# Nanobody mutations against a TPR repeat protein

The target is a TPR repeat protein from the Terrabacteria group.

Target sequence: MSELAKKENQIQLPYTIAYSDEVKTLSKALEADPNNPELWMKKGLAYKKQMCFREAIEAYSMGLTYDPFNMLLYRHRGHAYVNISRYAEAAADFEMGLRIDPENWDCWYHLGLAYHLMKDFKRAKKVYEGCRKVSYDGDSIIAVTDWYWITCMRMNDPEAAQKMIDLVDPAIETTDYSGGYKDRVMVYKGLDTPEHVLEVAATKDDHMFATYAYGIAVYYETHNEIDKAMNIYHKIVERDELWAGFAEHAAYERLYHWDNK

Starting nanobody, numbered sequentially along the chain: QVQLVESGGGLVQAGGTLKLSCAASGSISGFPLMAWYRQAPGKQRELVASINFRGRIKYADSVKGRFTISKDNAENTLYLRMNSLKPEDTAVYYCKASELGWFGLVAYWGQGTQVTVSS

Here is the predicted structure of the unmutated complex.
Amino acid sequence: MSELAKKENQIQLPYTIAYSDEVKTLSKALEADPNNPELWMKKGLAYKKQMCFREAIEAYSMGLTYDPFNMLLYRHRGHAYVNISRYAEAAADFEMGLRIDPENWDCWYHLGLAYHLMKDFKRAKKVYEGCRKVSYDGDSIIAVTDWYWITCMRMNDPEAAQKMIDLVDPAIETTDYSGGYKDRVMVYKGLDTPEHVLEVAATKDDHMFATYAYGIAVYYETHNEIDKAMNIYHKIVERDELWAGFAEHAAYERLYHWDNK
Amino acid sequence: QVQLVESGGGLVQAGGTLKLSCAASGSISGFPLMAWYRQAPGKQRELVASINFRGRIKYADSVKGRFTISKDNAENTLYLRMNSLKPEDTAVYYCKASELGWFGLVAYWGQGTQVTVSS
């Protein structure tokens, strides 16, 4: 069992978590209207807020019983599968989402992430190329550029990595949704230093620290600063406020499941 | 969608005390992380204190021993008690509620409340 899965199980046992008022209200609504896929989706999202990912997956699965071509239900269940390190199951759900709506950015992006976390960088790269074709705003562009760069560097394809970041204007407008990703991409482009971005990361909560720092660790690793990279990966996994985030998963997989990295 | 409204800021002498409140328009018991941040003019927004869904608390080194974060799930309110205030604590203080999202970060922010500490 992965360290993340152990922590997730500890949250449910023996430290039984009380479900939120939102979950209780939705459970009551579902007693009166059990065939309503929208209510099942809302209940799954309410479970996810509490990091009750297994309960969320069950709720989304119930919604799919009543609306089996609902792209959002596949997308939400896929995301929850990522949160509990079930990357193959996540990829299957995101692929179904893309069969239903091939223009859905979220399914493309998270499918790329699922393959990346499985160390299937060839599939991840192809998926991120597809994601880039449906990326129209600054937040979407910068996020996919970041993970594409990382994927290419991990598979020793620096020419593809450079080509993608060359397409990004440094003046690109982004919002807080992509906080950290723009900072990371500026380091990849040589327009900021890894040390400066780590200094910024140190002012943030554990989840934002992980997001900022993961790309810098990859930058160090792919520039022969292996000891610095490993130090950062350990710092990310030691910070456990929101253990199920994407940077946290990536650092954990790198340290414990991928080869001598 | 949750709306967050901060209150309790103001002007205070060095060494003084303030208590900030962040009222949520909905349940806060479901959020895996809540936090106070602050931003001084010309500086990055920085973490002051955080509390997770299990009650684990973290503080910025600059406020350890002086500030206390707490939450009241029944009142859907996050608090920050600030003791021994210094002029360096002058900033706009923001309430944050966080959950996991598609970029690895989804956050809801309040509008902020000004804290000014005079020497």

All structures and binding effects described here come from computation, and none has been measured.

## Trp102Phe

Q: What happens when the binder's Trp102, in CDR3, becomes phenylalanine?

A: Computed binding is essentially unchanged, and the starting design remains the current lead. Tryptophan lies against the target's Arg75, Asp106 and His110 and makes a backbone hydrogen bond to His110. Phenylalanine keeps that bond and the Asp106 contact but gives up the rest, which suggests that a smaller aromatic ring is enough here.

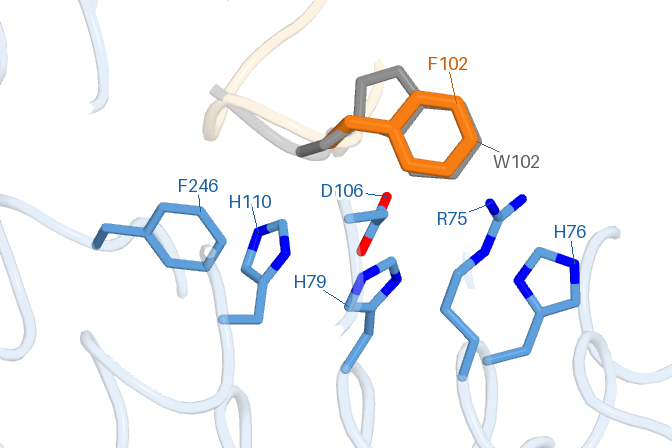
Trp102Phe near the target's Arg75, Asp106 and His110, with the old side chain in gray, the new one in orange and target residues in blue. Each close-up shows one of several predicted models, with close polar atoms joined by dashes; the text counts only contacts that most of the models share.

## Phe53Asn

Q: How does Phe53Asn, in the binder's CDR2, fare?

A: The variant is predicted to bind worse and is dropped. Phe53 rests against the target's Met51, a good pairing of nonpolar side chains. With asparagine, the nanobody cannot be placed reliably on the target. The new contacts are therefore unknown, but a small polar amide probably covers methionine poorly.

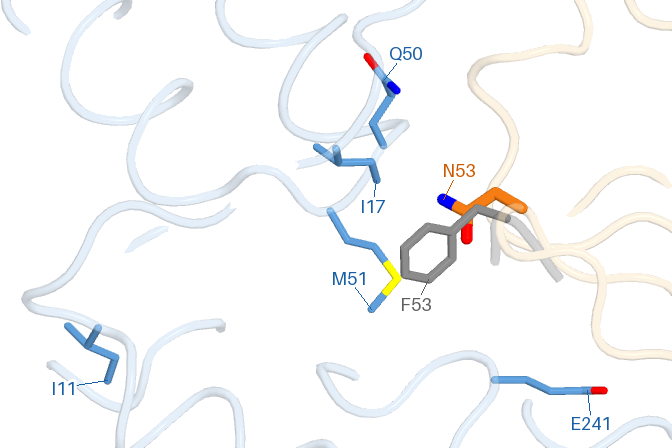
Phe53Asn beside the target's Ile17, Gln50 and Met51.

## Ser50Tyr

Q: What does tyrosine do in place of the binder's Ser50, in CDR2?

A: Predicted affinity decreases sharply, so serine stays. Its hydroxyl forms a hydrogen bond with the target's Glu241, whereas the tyrosine variant has no dependable modelled complex. Tyrosine also carries a hydroxyl, but at the end of a large ring for which there may be no room.

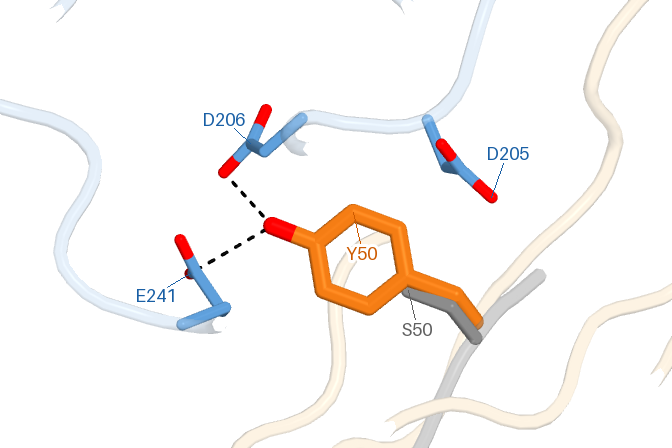
Ser50Tyr with the target's Asp205, Asp206 and Glu241.

## Arg54Leu

Q: What follows from exchanging the binder's Arg54, in CDR2, for leucine?

A: The two come out about level in the prediction, and the current lead is unchanged. Arginine has no consistent partner on the target in this design, and leucine only grazes the target's Ile17. Little seems to be lost or gained.

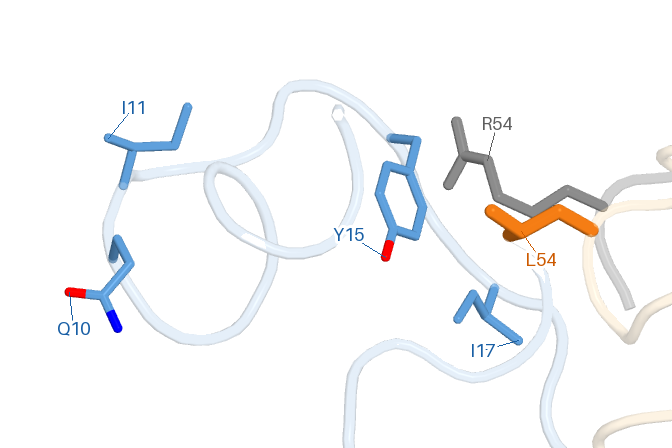
Arg54Leu near the target's Gln10, Tyr15 and Ile17.

## Ser50Phe

Q: And what if the binder's Ser50 becomes phenylalanine?

A: Computed binding goes down steeply, and the mutation is discarded. Phenylalanine cannot reproduce serine's hydrogen bond to the target's Glu241, and again no trustworthy binding arrangement emerges. Since both rings fare badly, with or without a hydroxyl, bulk is the likely shared problem.

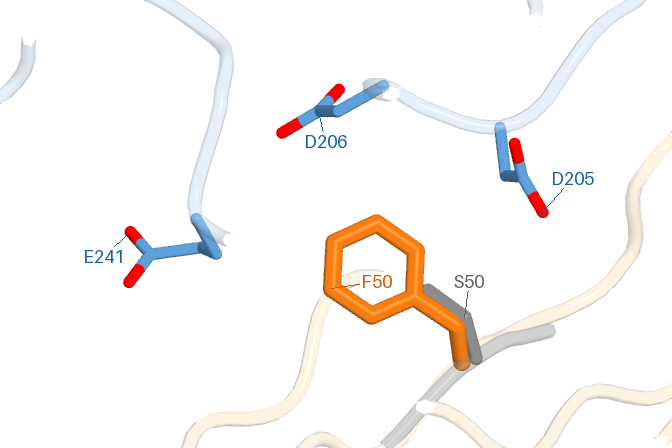
Ser50Phe with the target's Asp205, Asp206 and Glu241.

## Gly30Asn/Arg56Lys

Q: What is the effect of combining Gly30Asn in the binder's CDR1 with Arg56Lys in CDR2?

A: The pair is predicted to bind better and becomes the current lead. Gly30 made a backbone-to-backbone hydrogen bond with the target's Gln50, while Asn30 just brushes Ser20 and Lys49. Lysine preserves the positive charge at position 56, but the salt bridge moves from the target's Asp240 to Glu241.

The nanobody also shifts on the target. Its Leu100 gains contact with the target's Lys48, its Leu33 and Ser50 lose their interactions with Glu241, and its Phe103 loses a backbone hydrogen bond to Tyr181. Neither mutation can be credited alone. The Ser50 hydrogen bond appears dispensable, which fits size being the issue there.

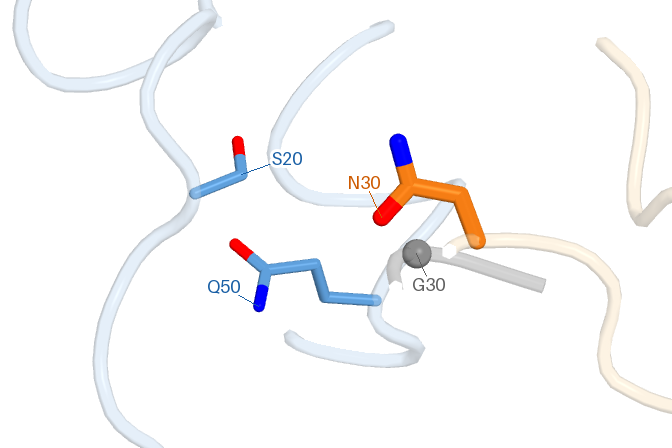
Gly30Asn beside the target's Ser20 and Gln50.

## Ile28Leu

Q: Does Ile28Leu, in the binder's CDR1, make a difference?

A: Predicted affinity increases, and the mutation is carried forward. Neither side chain makes lasting contact with the target, although the binder's Leu100 now also meets the target's Met51. Moving the side chain's branch point may alter how the loop settles, but the contacts offer no direct explanation.

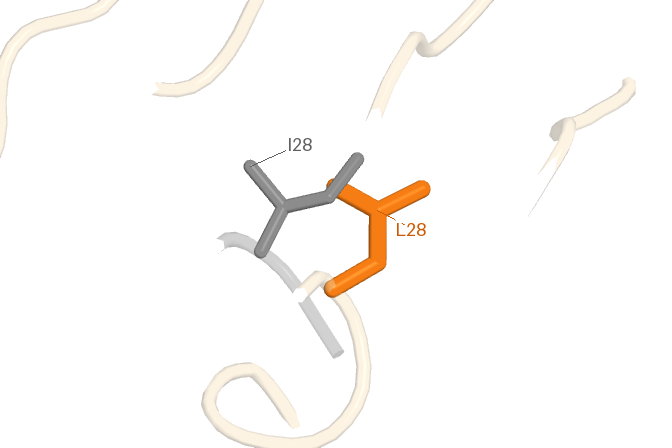
Ile28Leu, with no target residue close enough to be drawn.

## Gly101Arg

Q: How does the design respond when the binder's Gly101, in CDR3, becomes arginine?

A: This variant comes out ahead in the prediction and takes over as the current lead. Both glycine and arginine only skim the target's Lys48. Elsewhere, the binder's Trp102 gains contact with the target's Leu45, its Phe103 leaves His79, and its Arg45 loses a backbone hydrogen bond to Lys204. Replacing glycine could restrict the loop's flexibility, though the contacts leave the cause unclear.

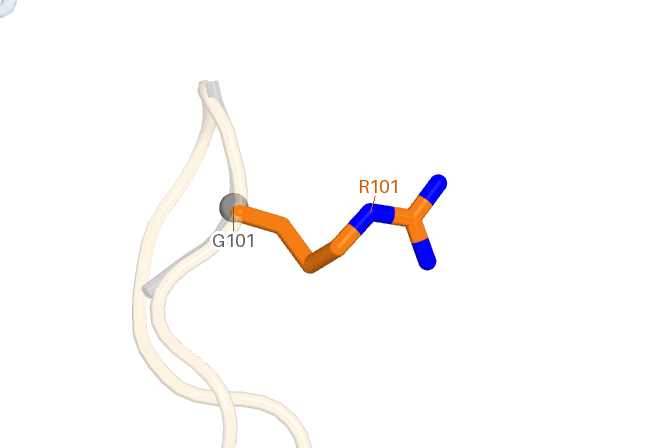
Gly101Arg, shown without target residues because none is near enough.

## Asn52Pro/Lys96Asn

Q: What comes of pairing Asn52Pro in the binder's CDR2 with Lys96Asn in CDR3?

A: The variant is predicted to bind far worse, and both mutations are left behind. Asn52 lightly touches the target's Glu241, and Lys96 forms a salt bridge with Asp205. After the changes, the modelled placement is too uncertain to interpret. Neutral asparagine cannot form that salt bridge, and proline may distort CDR2, so either or both could be responsible.

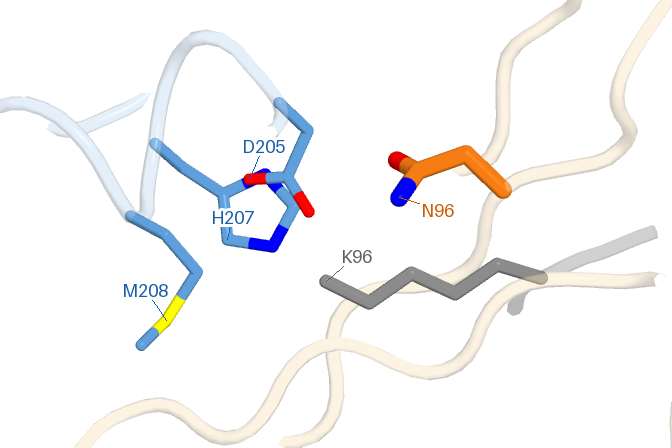
Lys96Asn near the target's Asp205, His207 and Met208.

## Leu105Val

Q: What happens if the binder's Leu105, in CDR3, is shortened to valine?

A: Computed binding goes down, so leucine is retained. Leucine reaches both His207 and Ala244 on the target, while valine reaches only His207. The extra length seems useful for spanning the two.

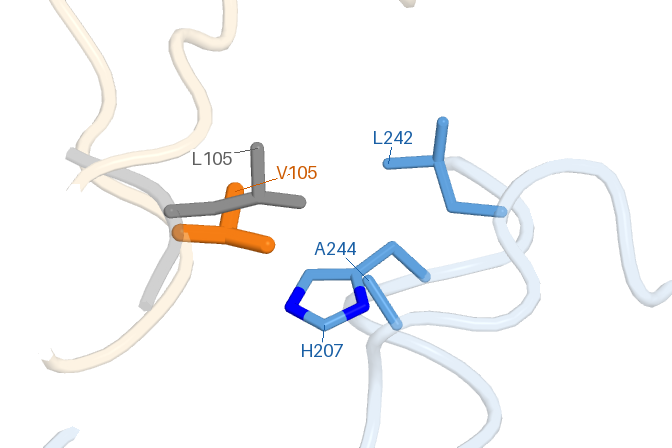
Leu105Val with the target's His207, Leu242 and Ala244.

## Arg54Tyr

Q: How does tyrosine compare with arginine at the binder's position 54?

A: Tyrosine comes out far behind in the prediction and is not kept. In the current lead, Arg54 makes only glancing contact with the target's Leu13, whereas Tyr54 sits against Pro14. The binder's Asn52 and Lys58 gain interactions with the target's Glu241, and its Trp102 loses Leu45.

These contacts do not readily explain so large a drop. Leucine was tolerated in the starting design, so the rigid ring is a likelier cause than the missing charge.

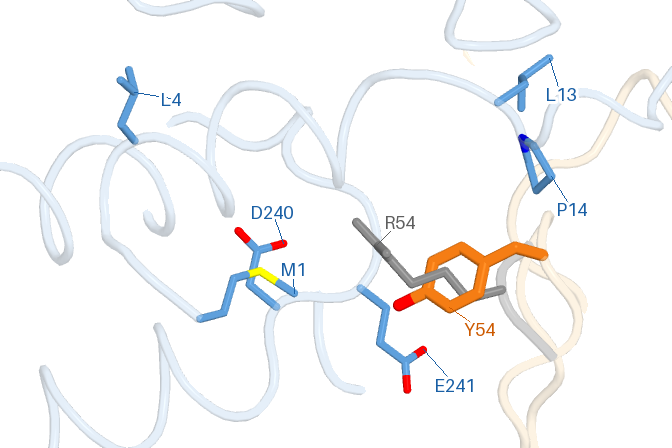
Arg54Tyr near the target's Leu13, Pro14 and Glu241.

## Ser29Leu

Q: What does Ser29Leu do in the binder's CDR1?

A: Computed binding goes up, making this variant the current lead. Serine has no regular contact with the target, but the longer leucine reaches the target's Ser20. The binder's Asn30 also settles against the target's Lys49, its Lys56 against Glu241, and its Arg54 forms a hydrogen bond to the backbone of Gln10. Its Trp102 loses contact with His79. Leucine plausibly helps seat this edge of the interface.

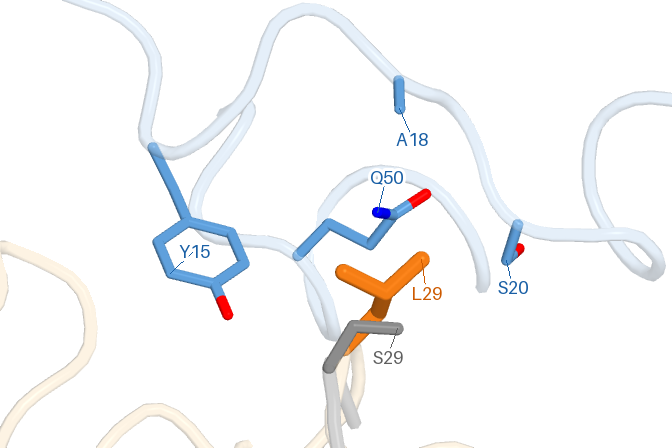
Ser29Leu beside the target's Tyr15, Ala18 and Ser20.

## Leu100His

Q: What is the result of putting histidine in place of the binder's Leu100, in CDR3?

A: Predicted affinity decreases greatly, and leucine stays. Leucine nestles among the target's Lys48, Met51, Phe53 and Ala244. Histidine keeps the first three but loses Ala244, and its polar ring probably suits this largely nonpolar patch poorly.

The binder's Phe53 and Lys58 gain contacts with the target's Pro14 and Asp206, respectively. However, hydrogen bonds from the binder's Arg54 and Lys56 to the target's backbone disappear, as does the salt bridge from its Glu99 to the target's Lys49.

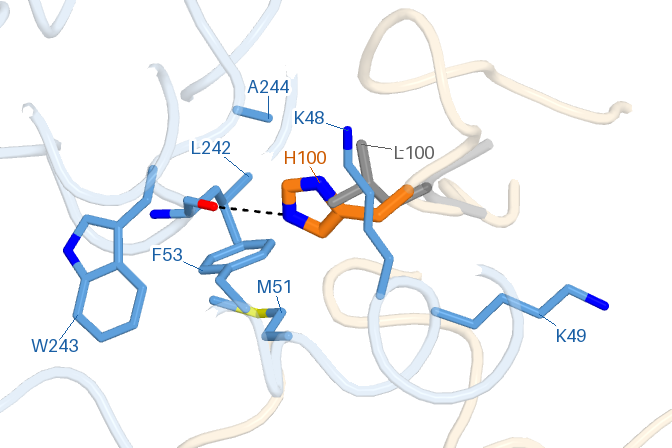
Leu100His among the target's Lys48, Met51, Phe53 and Ala244.

## Leu29Val/Asn30Phe

Q: How do Leu29Val and Asn30Phe fare together in the binder's CDR1?

A: They come out behind in the prediction, leaving the current lead in place. Valine loses leucine's contact with the target's Ser20, and phenylalanine trades asparagine's contact with Lys49 for Tyr15, Gln50 and Met51. The binder's Arg54 gains a salt bridge to the target's Glu241, and its Trp102 regains His79. Meanwhile, its Lys56, Glu99 and Leu100 lose close contact with the target's Glu241, Lys49 and Ala244, respectively. The losses seem to outweigh the gains, but the two mutations' effects cannot be separated.

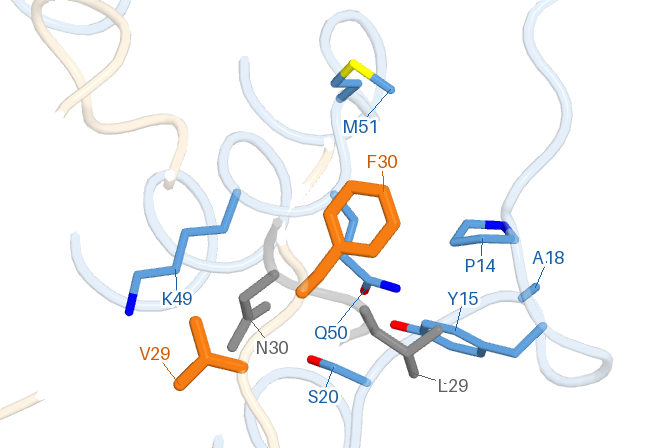
Leu29Val/Asn30Phe near the target's Tyr15, Ser20, Lys49, Gln50 and Met51.

## The resulting design

The best design overall is Ile28Leu/Ser29Leu/Gly30Asn/Arg56Lys/Gly101Arg. It is predicted to bind far better than the starting nanobody, and its interface is modelled with confidence.

Final sequence: QVQLVESGGGLVQAGGTLKLSCAASGSLLNFPLMAWYRQAPGKQRELVASINFRGKIKYADSVKGRFTISKDNAENTLYLRMNSLKPEDTAVYYCKASELRWFGLVAYWGQGTQVTVSS

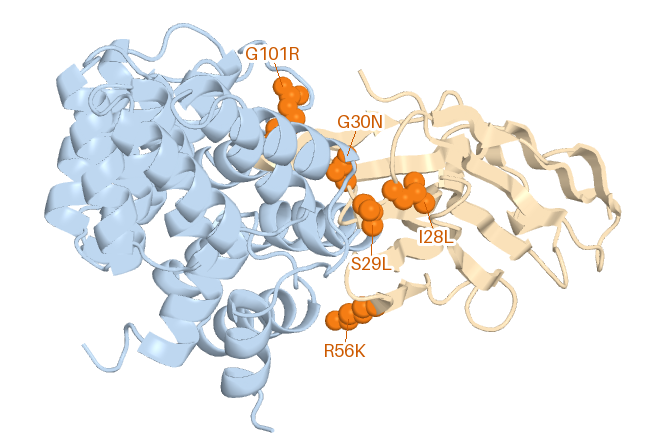
The whole final complex, with the target in pale blue, the binder in pale orange and the side chains that differ from the start as orange spheres.

## What this target wants from a binder

The predictions favor nonpolar side chains around the target's Met51, Phe53, His207 and Ala244, supplied by the binder's Phe53, Leu100 and Leu105. At binder position 102, either tryptophan or phenylalanine serves near the target's Asp106. Leucine is favored at binder positions 28 and 29, and arginine at 101, though only Leu29 makes steady contact.

The best model also pairs charges. The binder's Lys56, Lys58 and Lys96 meet the target's Glu241, Asp206 and Asp205, and its Glu99 meets Lys49. The framework's Tyr37 and Leu47 add hydrogen bonds to the target's Asp205 and Thr203. Most of these roles were not tested individually.

On the binder, the predictions argue against aromatic rings at 50, tyrosine at 54, polar replacements at 53 and 100, and a shorter side chain at 105. They also disfavor Asn52Pro/Lys96Asn and Leu29Val/Asn30Phe as combinations.